Mutating a nanobody against ribosomal protein L14

The target is L14, a protein of the large (50S) ribosomal subunit, from the legume tribe Phaseoleae.

Target sequence: MRTVLKVVDNSGAKKVMCIQALKGKKGARLGDTIIASVKEAHPNGKVKKGKVVYGVVVRAAMQKGRCDGSEVKFDDNAVVLVDKQGQPIGTRVFGPVPHELRQKKHVKILTLAGHIA

Starting nanobody (VHH) sequence: QVQLAESGGGLVQAGGSLRLSCAASGRTSNIIYQGWFRQAPGKERDFVAGIGVEGGTTYYADSVKGRFTITRDNYKNTLYLQMDSLKPEDTAVYYCKGTTLDYRTGELYDVWGQGTLVTVSS

The site consists mainly of strands, spanning target Met17 to Gln20, Ile35, Ser37 to Lys39 and Gly50 to Tyr54, bordered by loop residues including Leu22, Lys49 and Lys84. The nanobody meets it with all three CDR loops and with framework residues Phe37 and Phe47. Numbering runs sequentially along each chain and follows no antibody scheme.

All structures and effects here come from computer prediction, and none has been measured. Each mutant is built on the current lead, the best design so far, and compared with it. Mutations always refer to the nanobody.

1. The Tyr33Thr and Glu107Gln mutant is predicted to be a far worse binder than the current lead, here the starting design. In the lead, CDR1 Tyr33 lies against target Ile19, Ser37 and Val52, while CDR3 Glu107 forms a salt bridge with target Lys84. Threonine is much shorter than tyrosine, and glutamine has no charge. Either loss could matter, but the mutant cannot be placed reliably on the target, so its contacts are unknown.

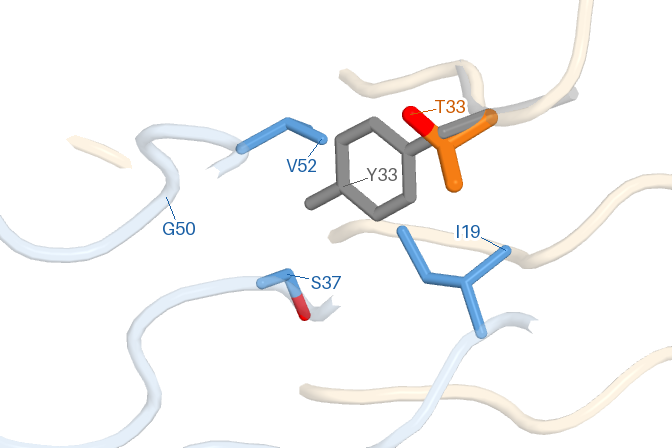
Tyr33Thr laid onto the lead's pose near target Ile19, Ser37 and Val52, with the old side chain gray, the new one orange and target residues blue. Throughout, dashed lines are the polar contacts of just the one model drawn; the text follows the consensus of the predictions, so the two can differ.

2. When you put Lys97Arg into CDR3, predicted affinity falls sharply. Lys97 donates a hydrogen bond to the backbone of target Gly50. Arginine keeps the positive charge, but its broad, flat tip may not fit where lysine's small amine does. The modelled complex is too uncertain to check this.

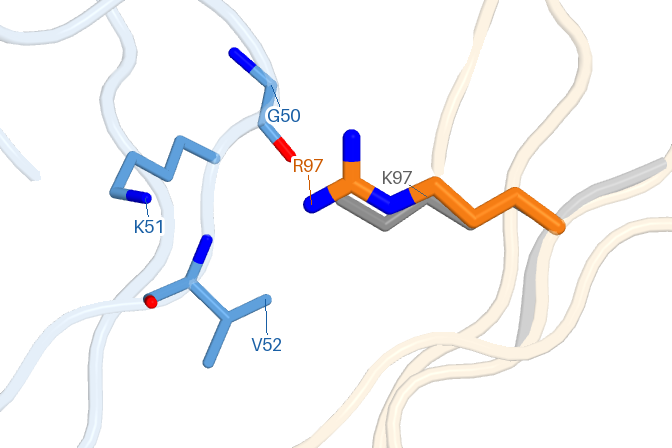
Lys97Arg laid onto the lead's pose near target Gly50, Lys51 and Val52.

3. Introduced into CDR3, Gly106Lys improves predicted binding. The backbone hydrogen bond from this position to target Tyr54 remains, and the new side chain reaches target Leu22. Lysine's long hydrocarbon stem can rest against a leucine while its charge stays in water, which plausibly explains the gain. This mutant becomes the current lead.

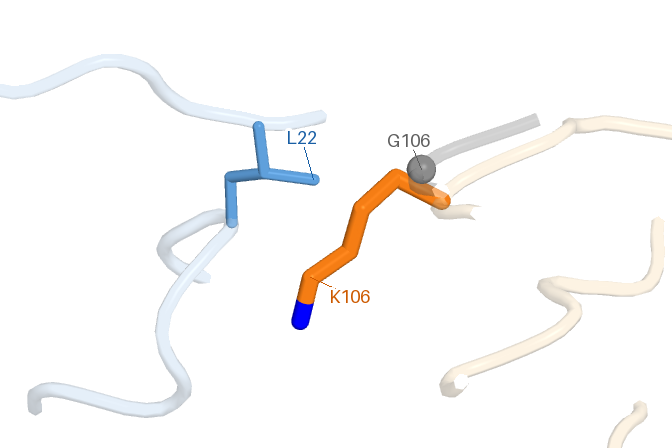
Gly106Lys beside target Leu22.

4. The computed effect of Asp102Asn with Lys106Gln is about neutral. Neither residue at CDR3 position 102 makes a lasting target contact. Gln106, like lysine, touches target Leu22 and keeps the backbone bond to Tyr54, suggesting that reach matters more here than charge. The lead keeps Asp102 and Lys106.

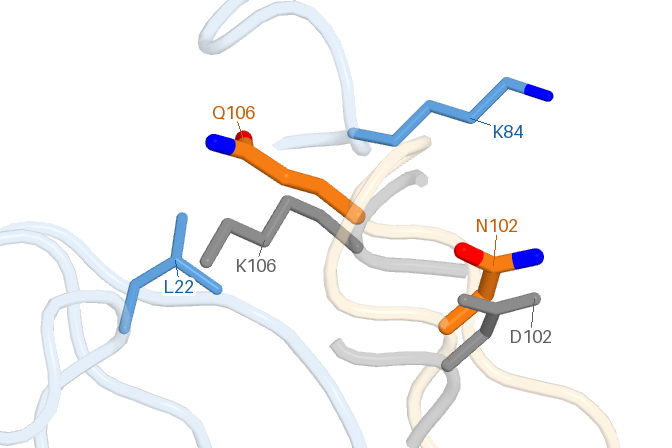
Lys106Gln and Asp102Asn, with target Leu22 and Lys84.

5. With Glu107Asp and Leu108Val in CDR3, predicted affinity is greatly diminished. Asp107 still pairs with target Lys84 but no longer rests against it. Leu108 covers target Ile35, Val52, Val53 and Tyr54, whereas Val108 hydrogen-bonds to Tyr54 through its backbone and misses both valines. The binder also shifts, and its Thr57 leaves target Arg2. Each side chain is one carbon shorter, so lost reach is a likely cause, though their shares cannot be separated.

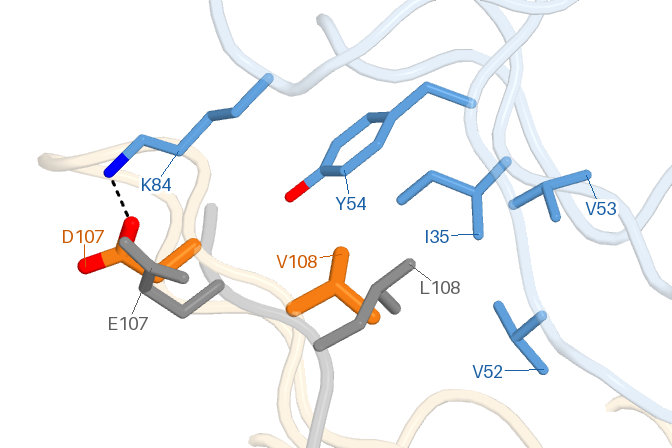
Leu108Val and Glu107Asp, with target Ile35, Val52, Val53, Tyr54 and Lys84.

6. The Leu101Ala mutant looks, in the model, like a much poorer binder than the current lead. Leu101 in CDR3 leans on target Ile35, and alanine makes no stable contact. Covering this hydrophobic residue appears to be worth a great deal, and a methyl group is too short to do it.

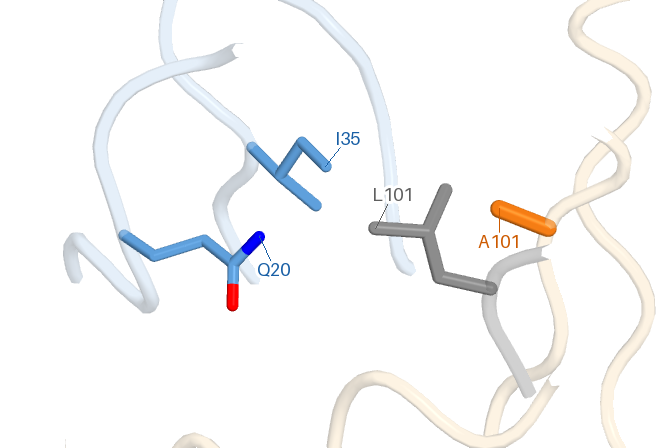
Leu101Ala near target Gln20 and Ile35.

7. When you put Gly55Arg and Thr57Trp into CDR2, expected affinity rises substantially. Gly55 has no regular partner, and Arg55 only grazes target Met1. Thr57 touches target Arg2 and Met17, whereas Trp57 lies across Met17 and Ile19 and hydrogen-bonds to the backbone of Cys18. Tryptophan's broad ring and NH donor suit a strand offering both greasy side chains and exposed backbone. The contacts point toward Trp57, but this pair alone cannot assign the credit. Both mutations join Lys106 in the current lead.

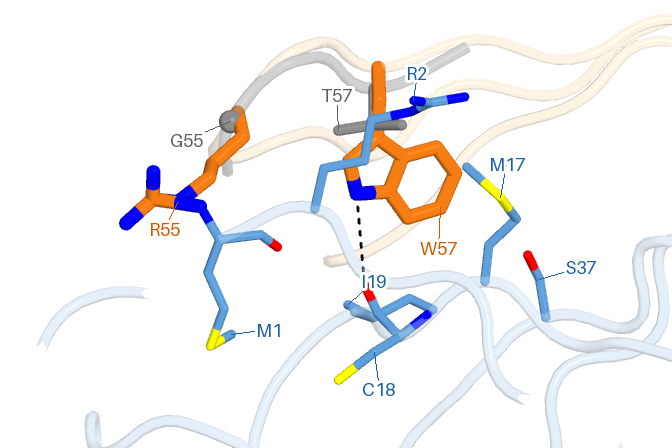
Thr57Trp and Gly55Arg, with target Met1, Arg2, Met17, Cys18 and Ile19.

8. Introduced into CDR1, Tyr33Leu severely impairs predicted binding. Leucine keeps target Ile19 but loses Ser37 and Val52. The disturbance spreads: binder Ile32 leaves Ile19, and binder Trp57 and Tyr59 lose their hydrogen bonds to the backbone of target Cys18 and Val38, respectively. Tyr33 seems both to span the strands and to help seat its neighbors, which hydrophobicity alone does not achieve.

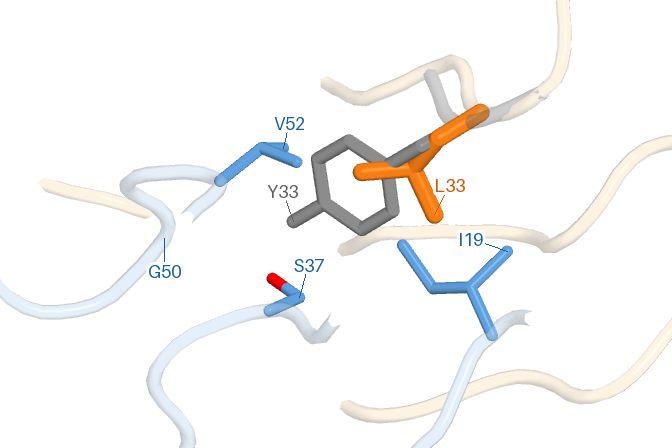
Tyr33Leu among target Ile19, Ser37, Gly50 and Val52.

9. The computed effect of Asp110Gly on binding is a large reduction. Asp110 in CDR3 has no consistent target contact, and the mutant yields no trustworthy binding arrangement, so contacts do not explain the result. One possibility is that aspartate supports the loop's shape and flexible glycine loosens it.

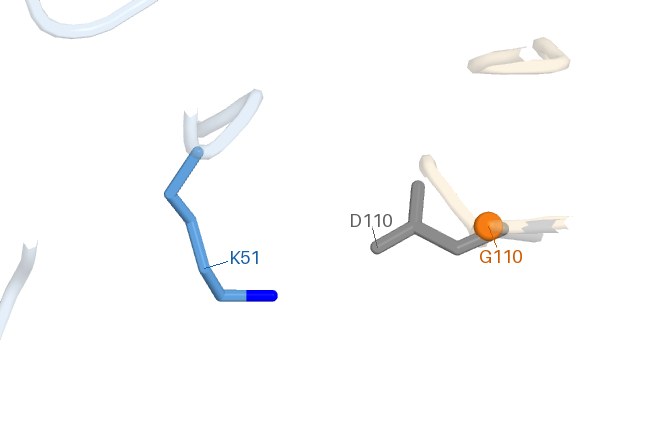
Asp110Gly laid onto the lead's pose near target Lys51.

10. With Glu107Trp and Leu108Trp, predicted affinity is diminished versus the current lead. Trp107 touches target Lys84 but cannot form a salt bridge. Trp108 retains target Val52 and Tyr54, yet loses Ile35, Val53 and the backbone bond to Tyr54. Both the smaller and the larger pair fare worse, suggesting that this stretch of CDR3 depends on a close fit.

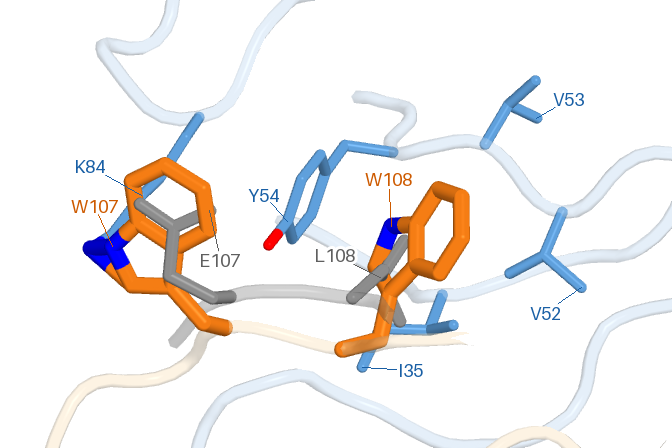
Leu108Trp and Glu107Trp, with target Ile35, Val52, Val53, Tyr54 and Lys84.

11. The Ile32Phe and Arg55Met mutant is expected to bind far less well than the current lead. Ile32 in CDR1 sits against target Ile19 and Ile35, while Arg55 only skims Met1. A phenyl ring might crowd the isoleucines, or the arginine might matter more than its faint contact implies. The mutant's position on the target is too uncertain to tell.

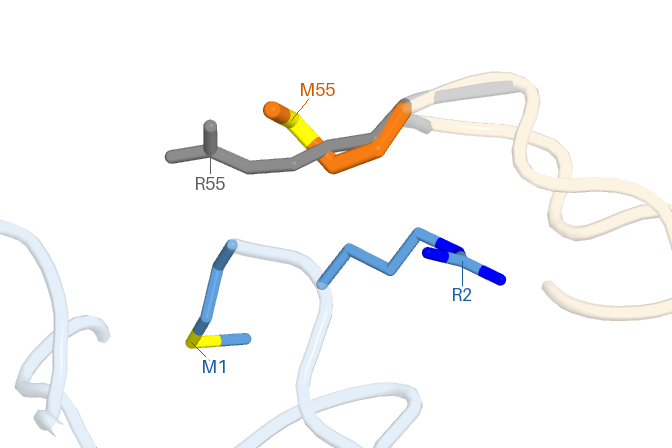
Arg55Met laid onto the lead's pose near target Met1 and Arg2.

12. When you put Thr58Ile and Tyr59Phe into CDR2, modelled affinity drops steeply. Position 58 makes no persistent target contact before or after. Phe59 still lies along target Met17, Ser37, Val38 and Lys39, but lacks tyrosine's hydrogen bonds to Ser37 and the Val38 backbone. The missing hydroxyl may leave these polar groups without a partner, although Ile58 could also disturb the loop.

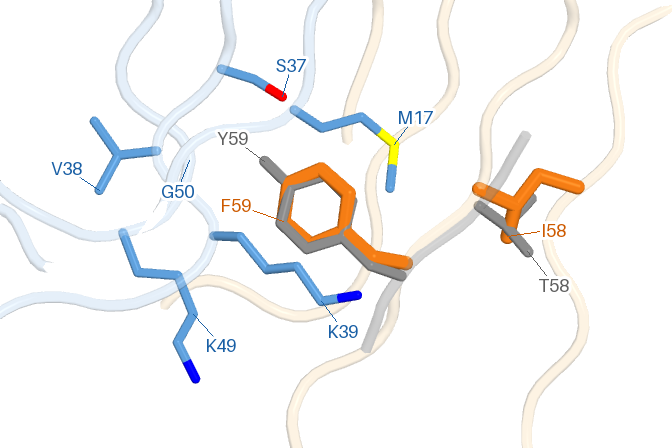
Tyr59Phe and Thr58Ile, with target Met17, Ser37, Val38 and Lys39.

13. Introduced alone, Ile32Ala has essentially no effect on predicted binding. Isoleucine's contact with target Ile19 and Ile35 gives way to a light brush with those residues and Gln20. A side chain can evidently touch the target while contributing little, in contrast to binder Leu101, which also meets Ile35. The lead retains Ile32.

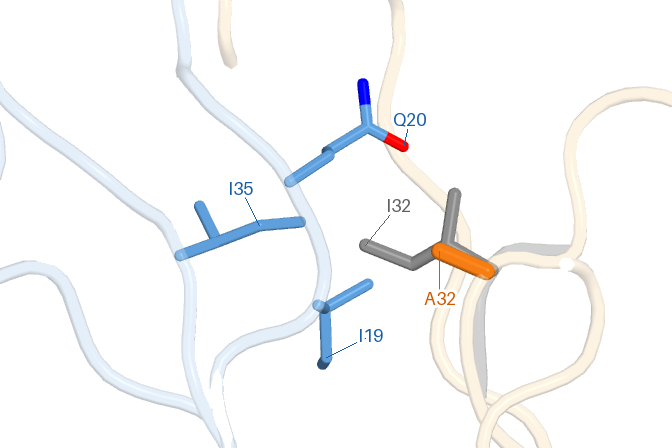
Ile32Ala near target Ile19, Gln20 and Ile35.

14. The predicted effect of Tyr59Ser, judged against the current lead, is a reduction. Serine only just reaches target Met17 and Lys39, and the hydrogen bonds to Ser37 and Val38 disappear. Its hydroxyl probably sits too close to the backbone to replace tyrosine's. The loss is milder than in mutant 12, hinting that Thr58Ile, or a ring buried without its hydroxyl, carries an extra cost.

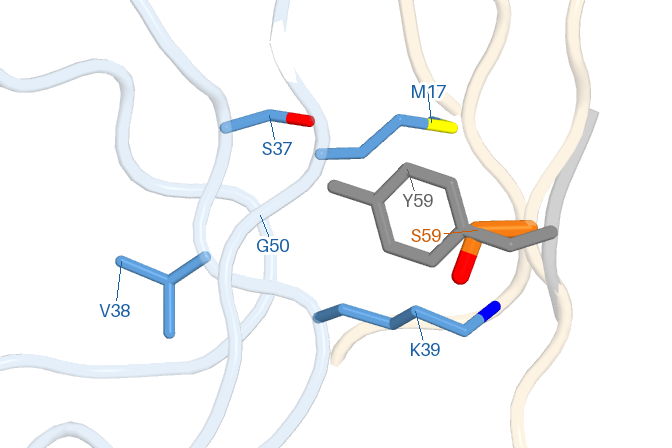
Tyr59Ser near target Met17, Ser37, Val38 and Lys39.

15. With Trp57Gly, computed affinity is lower than the current lead's. Glycine comes only faintly into contact with target Arg2 and Met17, giving up Ile19 and the hydrogen bond to Cys18. Because Arg55 is still present, this supports a contribution from the tryptophan itself, though glycine may also make CDR2 more flexible.

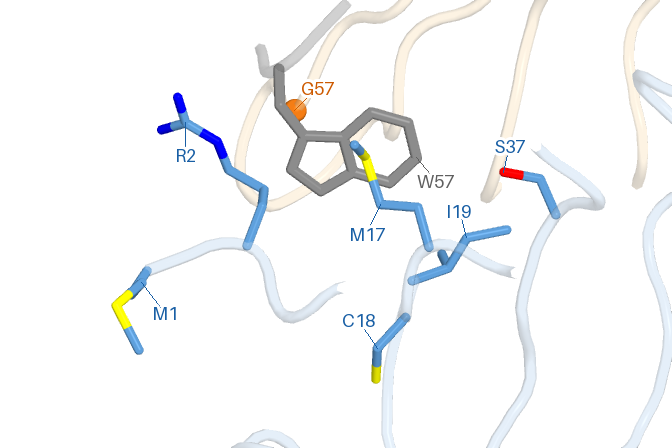
Trp57Gly near target Arg2, Met17, Cys18 and Ile19.

16. The Tyr33Phe and Lys106Val mutant is modelled as a far weaker binder than the current lead. Locally, little changes: Phe33 still meets target Ile19, Ser37 and Val52, and Val106 keeps Leu22 and the backbone bond to Tyr54. Elsewhere, binder Trp57 loses target Ile19 and its bond to Cys18, and binder Leu101 leaves Ile35. The Trp57 bond also breaks with Tyr33Leu, so the tyrosine may help position it, but branched Val106 could equally be straining CDR3.

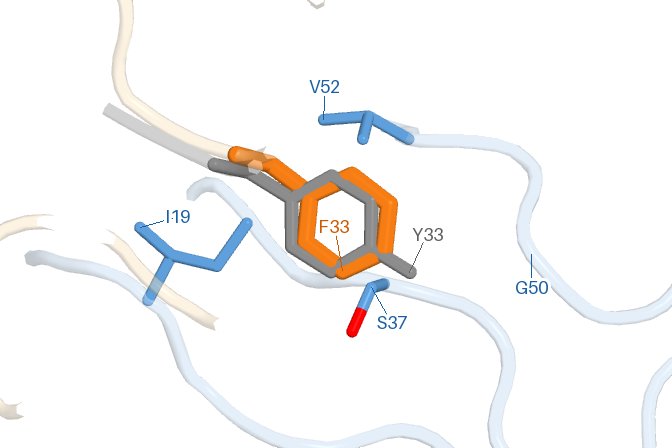
Tyr33Phe among target Ile19, Ser37, Gly50 and Val52.

The best design overall is mutant 7, carrying Gly55Arg, Thr57Trp and Gly106Lys. It is predicted to bind far better than the starting nanobody, and its interface is modelled with confidence.

Final sequence: QVQLAESGGGLVQAGGSLRLSCAASGRTSNIIYQGWFRQAPGKERDFVAGIGVERGWTYYADSVKGRFTITRDNYKNTLYLQMDSLKPEDTAVYYCKGTTLDYRTKELYDVWGQGTLVTVSS

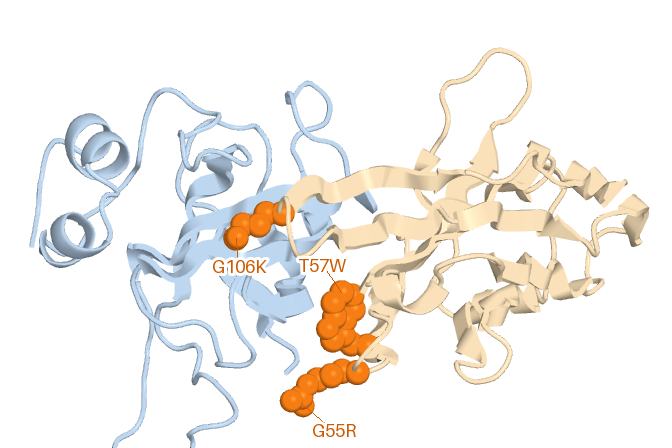
The final complex, with the target pale blue, the nanobody pale orange and side chains that differ from the start as orange spheres.

Against this target, the predictions favor covering the hydrophobic strands while supplying hydrogen bonds to their backbone. In CDR1 and CDR2, that means Tyr33 across target Ile19, Ser37 and Val52, Trp57 over Met17 and Ile19 with its bond to Cys18, and Tyr59 bonding to Ser37 and Val38. In CDR3, they favor Lys97 at the target's Gly50 backbone, Leu101 on Ile35, a long side chain such as lysine or glutamine at 106 to reach Leu22, and Glu107 with Leu108 to engage Lys84 and the Val52 to Tyr54 strand. Binder Phe37 and Phe47 border target Gly50, and Thr99 meets Val52, but these go untested.

Position 32 tolerates alanine. The predictions argue against trimming binder positions 33, 57, 59 or 101, resizing 107 and 108 together, or replacing Asp110 with glycine despite its lack of contacts. Even conservative swaps deserve caution: Lys97Arg fares badly alone, as do both double mutants that strip a tyrosine of its hydroxyl.